The target is an acyl carrier protein from Serratia, or possibly one domain of it. Such proteins carry growing acyl chains between enzymes.

Target sequence: MQDKINEILMSCLYCDKHAIAPDKNLFIDLLVDSLALAEIIFSTSECFGFEFTEDDIDMISTVKSLYRIVASKEISMQYIDQI

The binder is an antibody Fv, with each chain numbered sequentially rather than by an antibody scheme.

Starting design: VH: QVQLQESGPGLVKPSETLSLTCAVSGYSINSESDLGWIRQPPGKGLEWIGSIESSEYTSYNPSLKSRVTISVDTSKNQFSLKLSSVTAADTAVYYCAGAENLYLPPDNWGQGTLVTVSS VL: QSVLTQPPSVSAAPGQKVTISCSGSSSNNGIPFVSWYQQLPGTAPKLLIYDQNKRPSGIPDRFSGSKSGTSATLGITGLQTGDEADYYCGTDDNNNHEVFGGGTKLEIK

Predicted complex (target, then binder):
Amino acid sequence: MQDKINEILMSCLYCDKHAIAPDKNLFIDLLVDSLALAEIIFSTSECFGFEFTEDDIDMISTVKSLYRIVASKEISMQYIDQI
Amino acid sequence: QVQLQESGPGLVKPSETLSLTCAVSGYSINSESDLGWIRQPPGKGLEWIGSIESSEYTSYNPSLKSRVTISVDTSKNQFSLKLSSVTAADTAVYYCAGAENLYLPPDNWGQGTLVTVSS
Amino acid sequence: QSVLTQPPSVSAAPGQKVTISCSGSSSNNGIPFVSWYQQLPGTAPKLLIYDQNKRPSGIPDRFSGSKSGTSATLGITGLQTGDEADYYCGTDDNNNHEVFGGGTKLEIK
Repeated sequence: MQDKINEILMSCLYCDKHAIAPDKNLFIDLLVDSLALAEIIFSTSECFGFEFTEDDIDMISTVKSLYRIVASKEISMQYIDQI
Repeated sequence: QVQLQESGPGLVKPSETLSLTCAVSGYSINSESDLGWIRQPPGKGLEWIGSIESSEYTSYNPSLKSRVTISVDTSKNQFSLKLSSVTAADTAVYYCAGAENLYLPPDNWGQGTLVTVSS
Repeated sequence: QSVLTQPPSVSAAPGQKVTISCSGSSSNNGIPFVSWYQQLPGTAPKLLIYDQNKRPSGIPDRFSGSKSGTSATLGITGLQTGDEADYYCGTDDNNNHEVFGGGTKLEIK
């Protein structure tokens, strides 16, 4: 799960994995604007098969917050559980 | 069973460094671990000191940031707190706490250890 | 840094229901990922509720949580004398800092 979210972030932000850390704030540290945020939300929704609610979007802040939102949708992690 | 256990001196002199270690059993500290330190002055509430995530990324309480270091020793499955330049205001029960993964708040807490700062 | 506000104390009789509130400030995007902890006298805190309303394994369903806007509520039904404790809310702020409320003492008459 974390690795897949990190891949989405690297693709949407055109950065390498060293820029992606759980404590980094998407807006303050990674400088995500409204367009990049929409891309991140869309790609994450497509990858994990759920849609963000308004409450979910309001909770987005750090990279870790994305991990927690995705995890909260289902424990089974349909896509990530394959090894 | 997951278990966290604090250890270290219960008495520290003013201006010295408070140093504590937390032993983790029941899982191996890894890139998904979220580990932290919280303190509670006698009769008062909980205060977050700082956390280390993925064995690497630290976050510290801004009021303490200049004095705090948290680190992990994966070979011993332990993590530590150093708080420099202590005063009587740093007297508290110190808890280590954590979650096996970044998806949860601290769901495992140590029993706590009282550290008294006194000459 | 964010501040979480809780009433200093609440009281109720055995068998009744109580709620404990936790209010965030507008400067911290509300109270994302609200958690609740029980601290029995002389013991470490124990996680009761995470992600606003979810219970860890082993926590009875008479403990419940909810969130509305910048406010969260812990509900406890079927009160028992063993529920007498301090209760803390917690959240992560926009900078990955953990924040705790000031705590609420629950007294069982």

The site spans the target's helix around Lys64 and Arg68, the loop around Pro22 and the N-terminus. All structures and outcomes here are a computer model's estimates, not measurements. Each step is made on, and compared with, the best design so far.

Q: Do heavy-chain D34N and light-chain N94R together reduce predicted binding?

A: No, it holds, and neither is kept. In CDR-H1, Asn34 gives up the aspartate's salt bridge to target Lys64. In CDR-L3, Arg94 retains the contacts with target Asn25 and Ser61 and adds a salt bridge and hydrogen bond to target Asp58. Loss and gain may cancel.

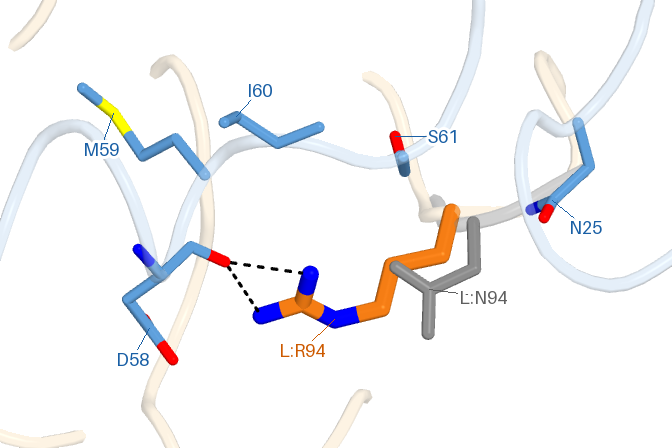
Light-chain N94R is shown with target Asn25, Asp58 and Ser61, with the old side chain gray, the new one orange and target residues blue. Each close-up shows one of several predicted models, with close polar atoms joined by dashes; a bond that most other predictions lack is treated as absent in the text.

Q: Say whether heavy-chain S59L with light-chain D92K raises predicted binding.

A: It doesn't; it lowers it sharply, and the pair is discarded. Heavy-chain Ser59 only grazed target Asp23, while light-chain Asp92 formed a salt bridge with target Arg68. The variant has no reliable pose. Lysine facing arginine plausibly repels, though the leucine may also contribute.

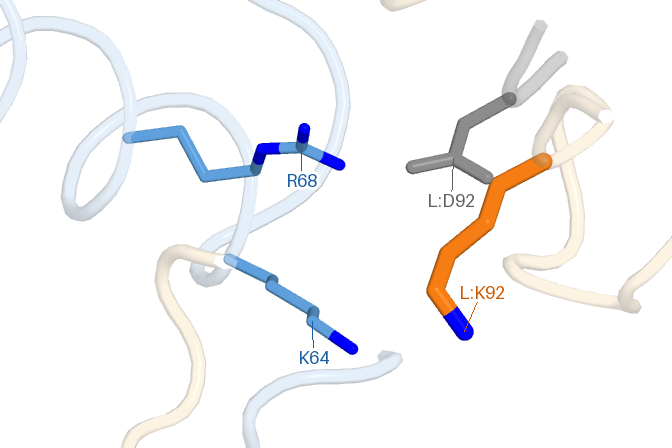
Light-chain D92K is shown with target Lys64 and Arg68.

Q: Is light-chain N29S predicted to be better, worse or the same?

A: About the same, so it is not kept. This CDR-L1 asparagine hydrogen-bonds to the backbone of target Asp58, and serine makes no lasting contact. The bond seems dispensable.

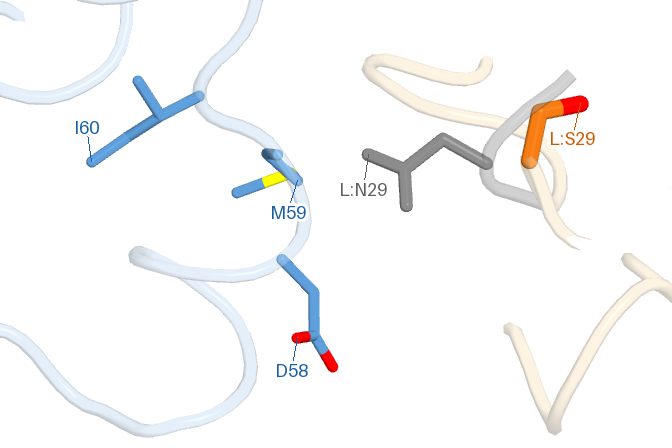
Light-chain N29S is shown with target Asp58, Met59 and Ile60.

Q: Would dropping heavy-chain S54K with T58D mean missing a better predicted binder?

A: No, drop it; predicted binding falls steeply. These CDR-H2 residues only brushed target Pro22 and Asp23, respectively, and the variant cannot be placed confidently. New charges may be unwelcome beside this loop, but the contacts do not single out a cause.

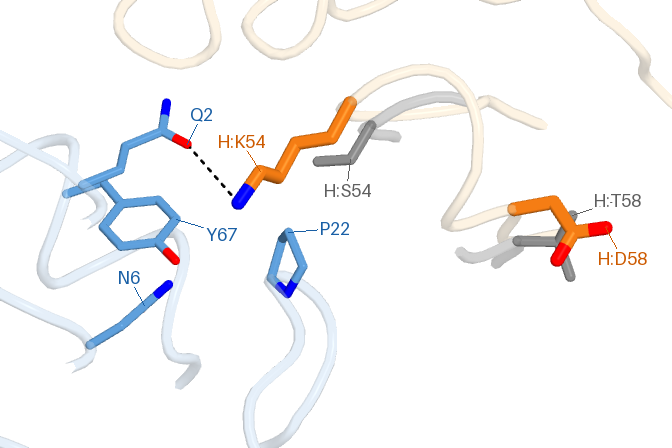
Heavy-chain S54K and T58D are shown with target Gln2, Asn6, Pro22 and Tyr67.

Q: Would heavy-chain E53L give a stronger or weaker predicted binder?

A: Stronger, and it becomes the best design so far. In CDR-H2, Glu53 formed a salt bridge with target Lys64, whereas leucine lies against target Pro22 and Asp23. Light-chain Asp92 now pairs with Lys64, while heavy-chain Tyr103 and light-chain Asn96 gain hydrogen bonds to the target backbone. A nonpolar side chain probably suits the proline ring, and the lysine still has acidic partners.

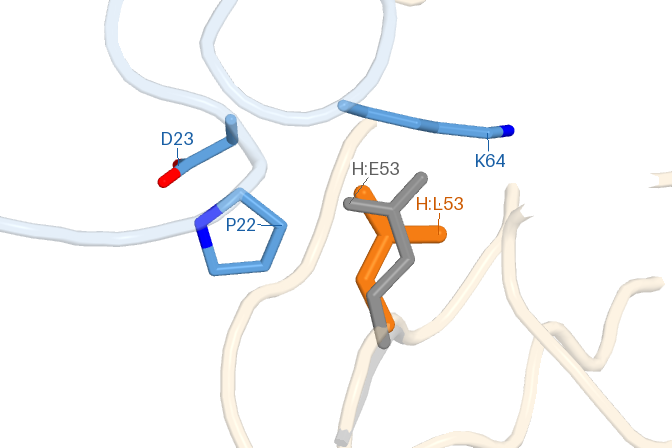
Heavy-chain E53L is shown with target Pro22, Asp23 and Lys64.

Q: Does light-chain N29S reduce predicted binding in this new background?

A: No, it holds, and the mutation is not adopted. Asn29 now only skims target Asp58, so serine has little to give up. Light-chain Asn96 loses its bond to the backbone of target Pro22 at no evident cost.

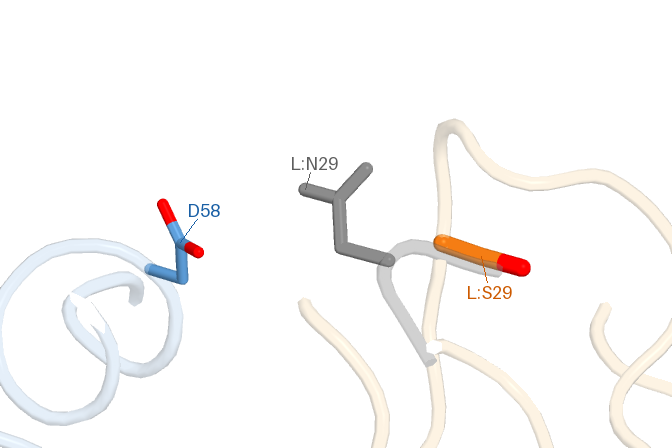
Light-chain N29S is shown with target Asp58.

Q: Say whether light-chain N29L raises predicted binding.

A: It doesn't; it lowers it, so Asn29 stays. Leucine loses the faint touch on target Asp58. Elsewhere, light-chain Phe33 leaves target Ile69, and light-chain Lys54 loses its hydrogen bond to target Ser72. A hydrophobic residue here may unsettle the loop.

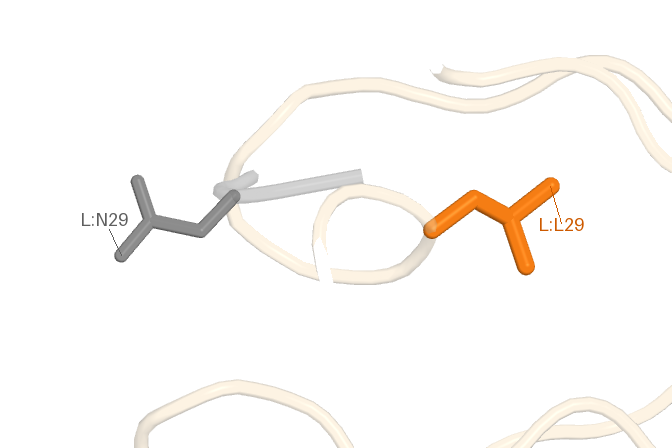
Light-chain N29L is shown with the old binder laid onto the new pose and no target residue near enough to draw.

Q: Is heavy-chain L102Y with light-chain F33Y predicted to be better, worse or the same?

A: Much worse, and both are rejected. In CDR-H3, Leu102 rested against target Pro22 and Tyr67; tyrosine trades Pro22 for Lys64 and a hydrogen bond to Gln2. In CDR-L1, Tyr33 bonds to the backbone of target Ser65 but loses the phenylalanine's contact with target Ile69. The new polar bonds may not repay the lost nonpolar packing, though neither mutation is isolated.

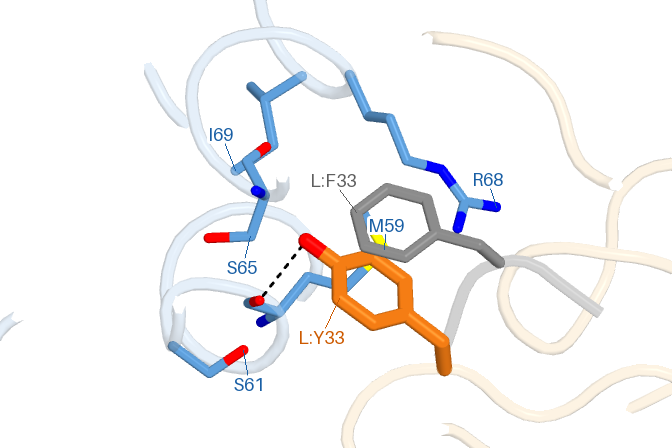
Light-chain F33Y is shown with target Met59, Ser65, Arg68 and Ile69.

Q: Would skipping light-chain N29R mean missing a better predicted binder?

A: No, it is expected to bind about the same and is left out. Like asparagine, arginine merely grazes target Asp58, forming no salt bridge despite its opposite charge.

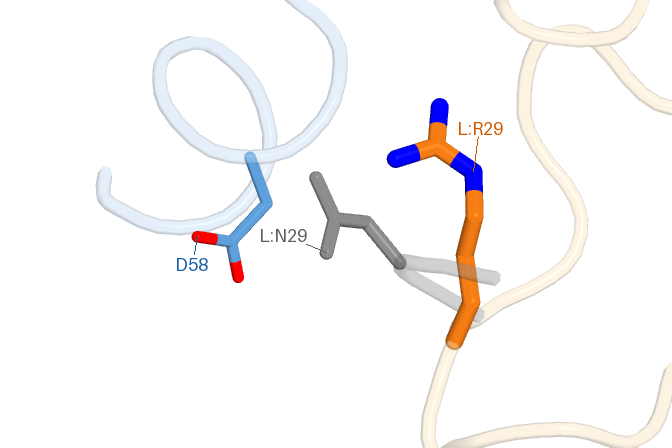
Light-chain N29R is shown with target Asp58.

Q: Would light-chain N29F give a stronger or weaker predicted binder?

A: Weaker, so it is set aside. Phenylalanine leaves target Asp58 and finds no steady partner, while light-chain Lys54, Asn94 and Asn96 lose contacts with target Ser72, Ser61 and Pro22, respectively. Since serine and arginine are tolerated and leucine is not, hydrophobicity looks a likelier problem than size.

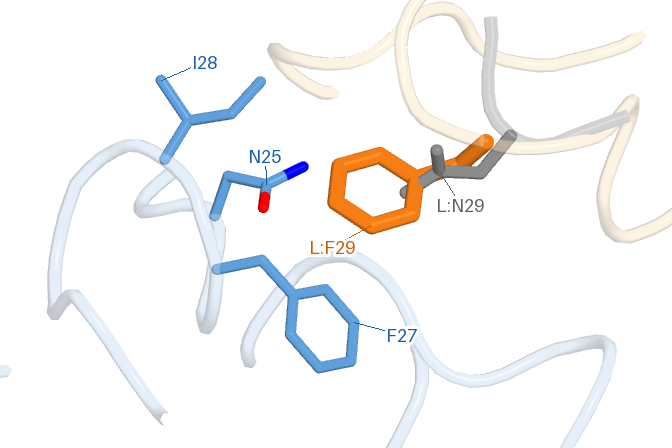
Light-chain N29F is shown with target Asn25, Phe27 and Ile28, the old binder laid onto the new pose.

Q: Do heavy-chain L104W and light-chain D92E together reduce predicted binding?

A: No, they increase it, and both are carried forward. In CDR-H3, Leu104 hardly reached target Arg68, whereas tryptophan settles against target Ile75. Light-chain Glu92 keeps the aspartate's salt bridges to target Lys64 and Arg68 and also lies along Lys64. Extra reach may help at either position, but the credit cannot be divided.

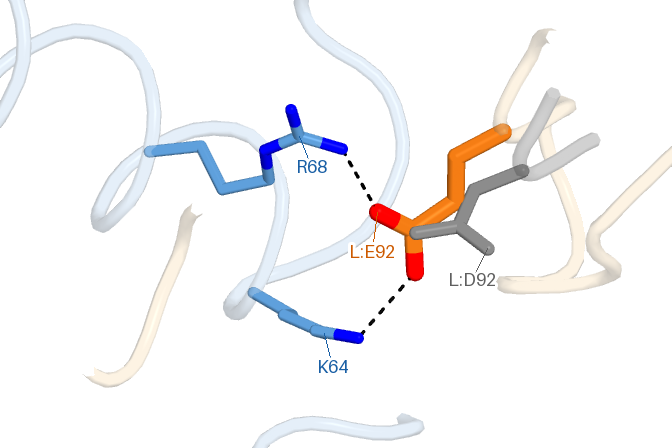
Light-chain D92E is shown with target Lys64 and Arg68.

Q: Say whether heavy-chain Y57R raises predicted binding.

A: It doesn't; it lowers it, and Tyr57 stays. This CDR-H2 ring covered target Ala21 and Pro22. Arginine gains a salt bridge to target Asp23 but leaves Pro22 and approaches the like charge of target Lys24. Lost ring packing and repulsion probably outweigh the bridge.

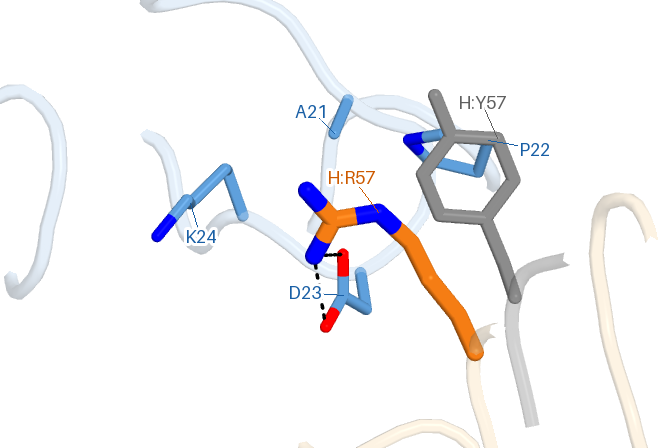
Heavy-chain Y57R is shown with target Ala21, Pro22, Asp23 and Lys24.

Q: Is heavy-chain S55L with light-chain N29S predicted to be better, worse or the same?

A: Better, and the pair joins the best design so far. Neither position contacts the target steadily, before or after. Elsewhere, heavy-chain Tyr57 gains target Asp23, and heavy-chain Leu102 gains target Pro22 and Lys64. N29S alone was neutral in earlier backgrounds, which hints at an indirect effect of S55L on CDR-H2, but the contacts do not establish this.

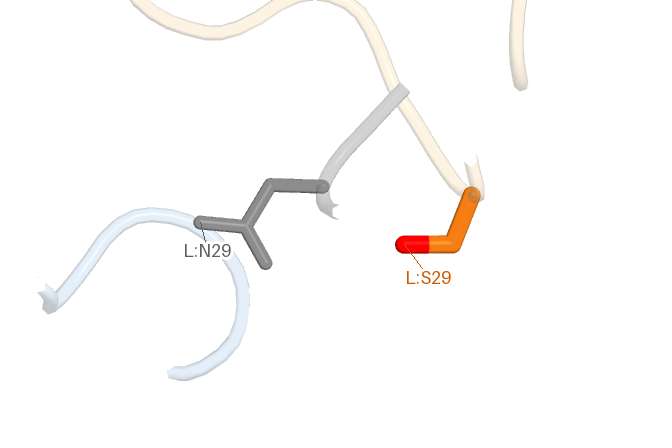
Light-chain N29S is shown with the old binder laid onto the new pose and no target residue near enough to draw.

Q: Would dropping heavy-chain D34G with light-chain Q52L mean missing a better predicted binder?

A: No, drop it; predicted binding declines greatly. Heavy-chain Gly34 loses the salt bridge to target Lys64, and Leu52 in CDR-L2 loses a slight touch on target Met59. The pose shifts, and light-chain Glu92 parts from target Arg68. Losing the acid was tolerated in the pair containing D34N, so glycine's flexibility or the new leucine may matter too.

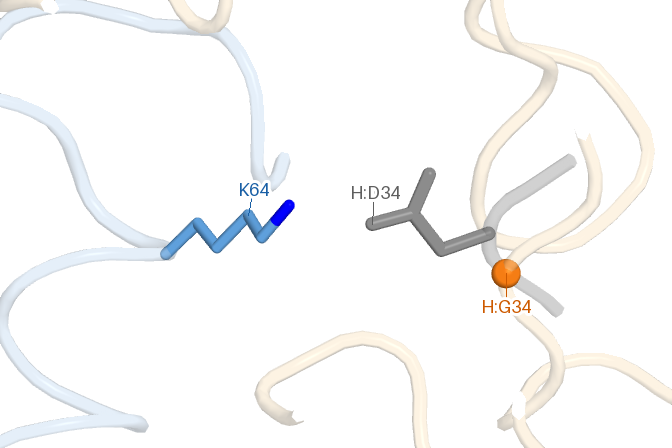
Heavy-chain D34G is shown with target Lys64.

Q: Would heavy-chain L102H with light-chain F33W give a stronger or weaker predicted binder?

A: Weaker, and neither is kept. Heavy-chain His102 loses the leucine's packing with target Pro22, Lys64 and Tyr67. Light-chain Trp33 retains target Met59, Arg68 and Ile69 but leaves Ser65, and the pose moves. Either larger ring may fit poorly.

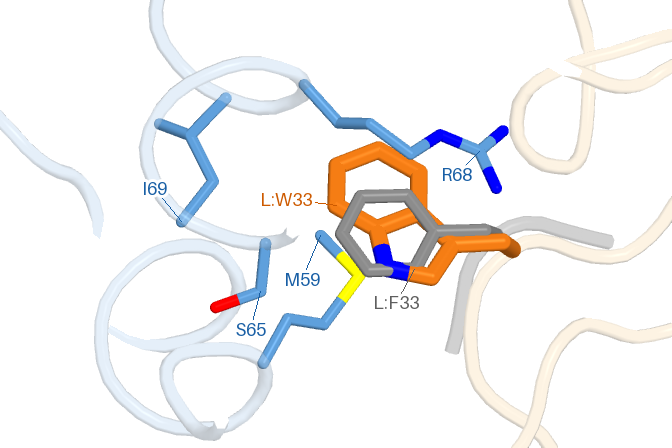
Light-chain F33W is shown with target Met59, Ser65, Arg68 and Ile69.

The best design overall carries heavy-chain E53L, S55L and L104W with light-chain N29S and D92E. It is predicted to bind far better than the start, with a confidently modelled interface.

Final design: VH: QVQLQESGPGLVKPSETLSLTCAVSGYSINSESDLGWIRQPPGKGLEWIGSILSLEYTSYNPSLKSRVTISVDTSKNQFSLKLSSVTAADTAVYYCAGAENLYWPPDNWGQGTLVTVSS VL: QSVLTQPPSVSAAPGQKVTISCSGSSSNSGIPFVSWYQQLPGTAPKLLIYDQNKRPSGIPDRFSGSKSGTSATLGITGLQTGDEADYYCGTEDNNNHEVFGGGTKLEIK

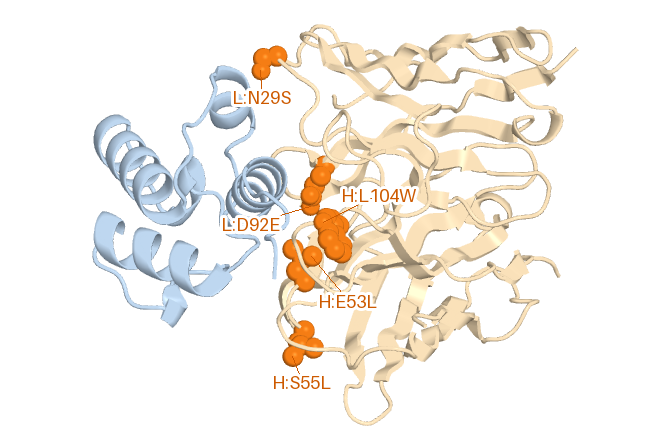
The whole final complex is shown with the target pale blue, the binder pale orange and side chains that differ from the start as orange spheres.

The predictions favor acidic partners for target Lys64 and Arg68, supplied by heavy-chain Asp34 and light-chain Asp51 and Glu92. Around target Pro22 they favor nonpolar packing from heavy-chain Leu53, Tyr57 and Leu102. Aromatic rings cover the helix, with heavy-chain Tyr103 at target Tyr67 and Ala71, and light-chain Phe33 at target Met59 and Ile69. Heavy-chain Trp104 and Leu55 are favored as parts of pairs.

They disfavor hydrophobic residues at light-chain 29 and arginine at heavy-chain 57. On the less certain evidence of paired mutations, they also disfavor lysine at light-chain 92, glycine at heavy-chain 34, new charges at heavy-chain 54 and 58, and bulkier replacements for heavy-chain Leu102 and light-chain Phe33.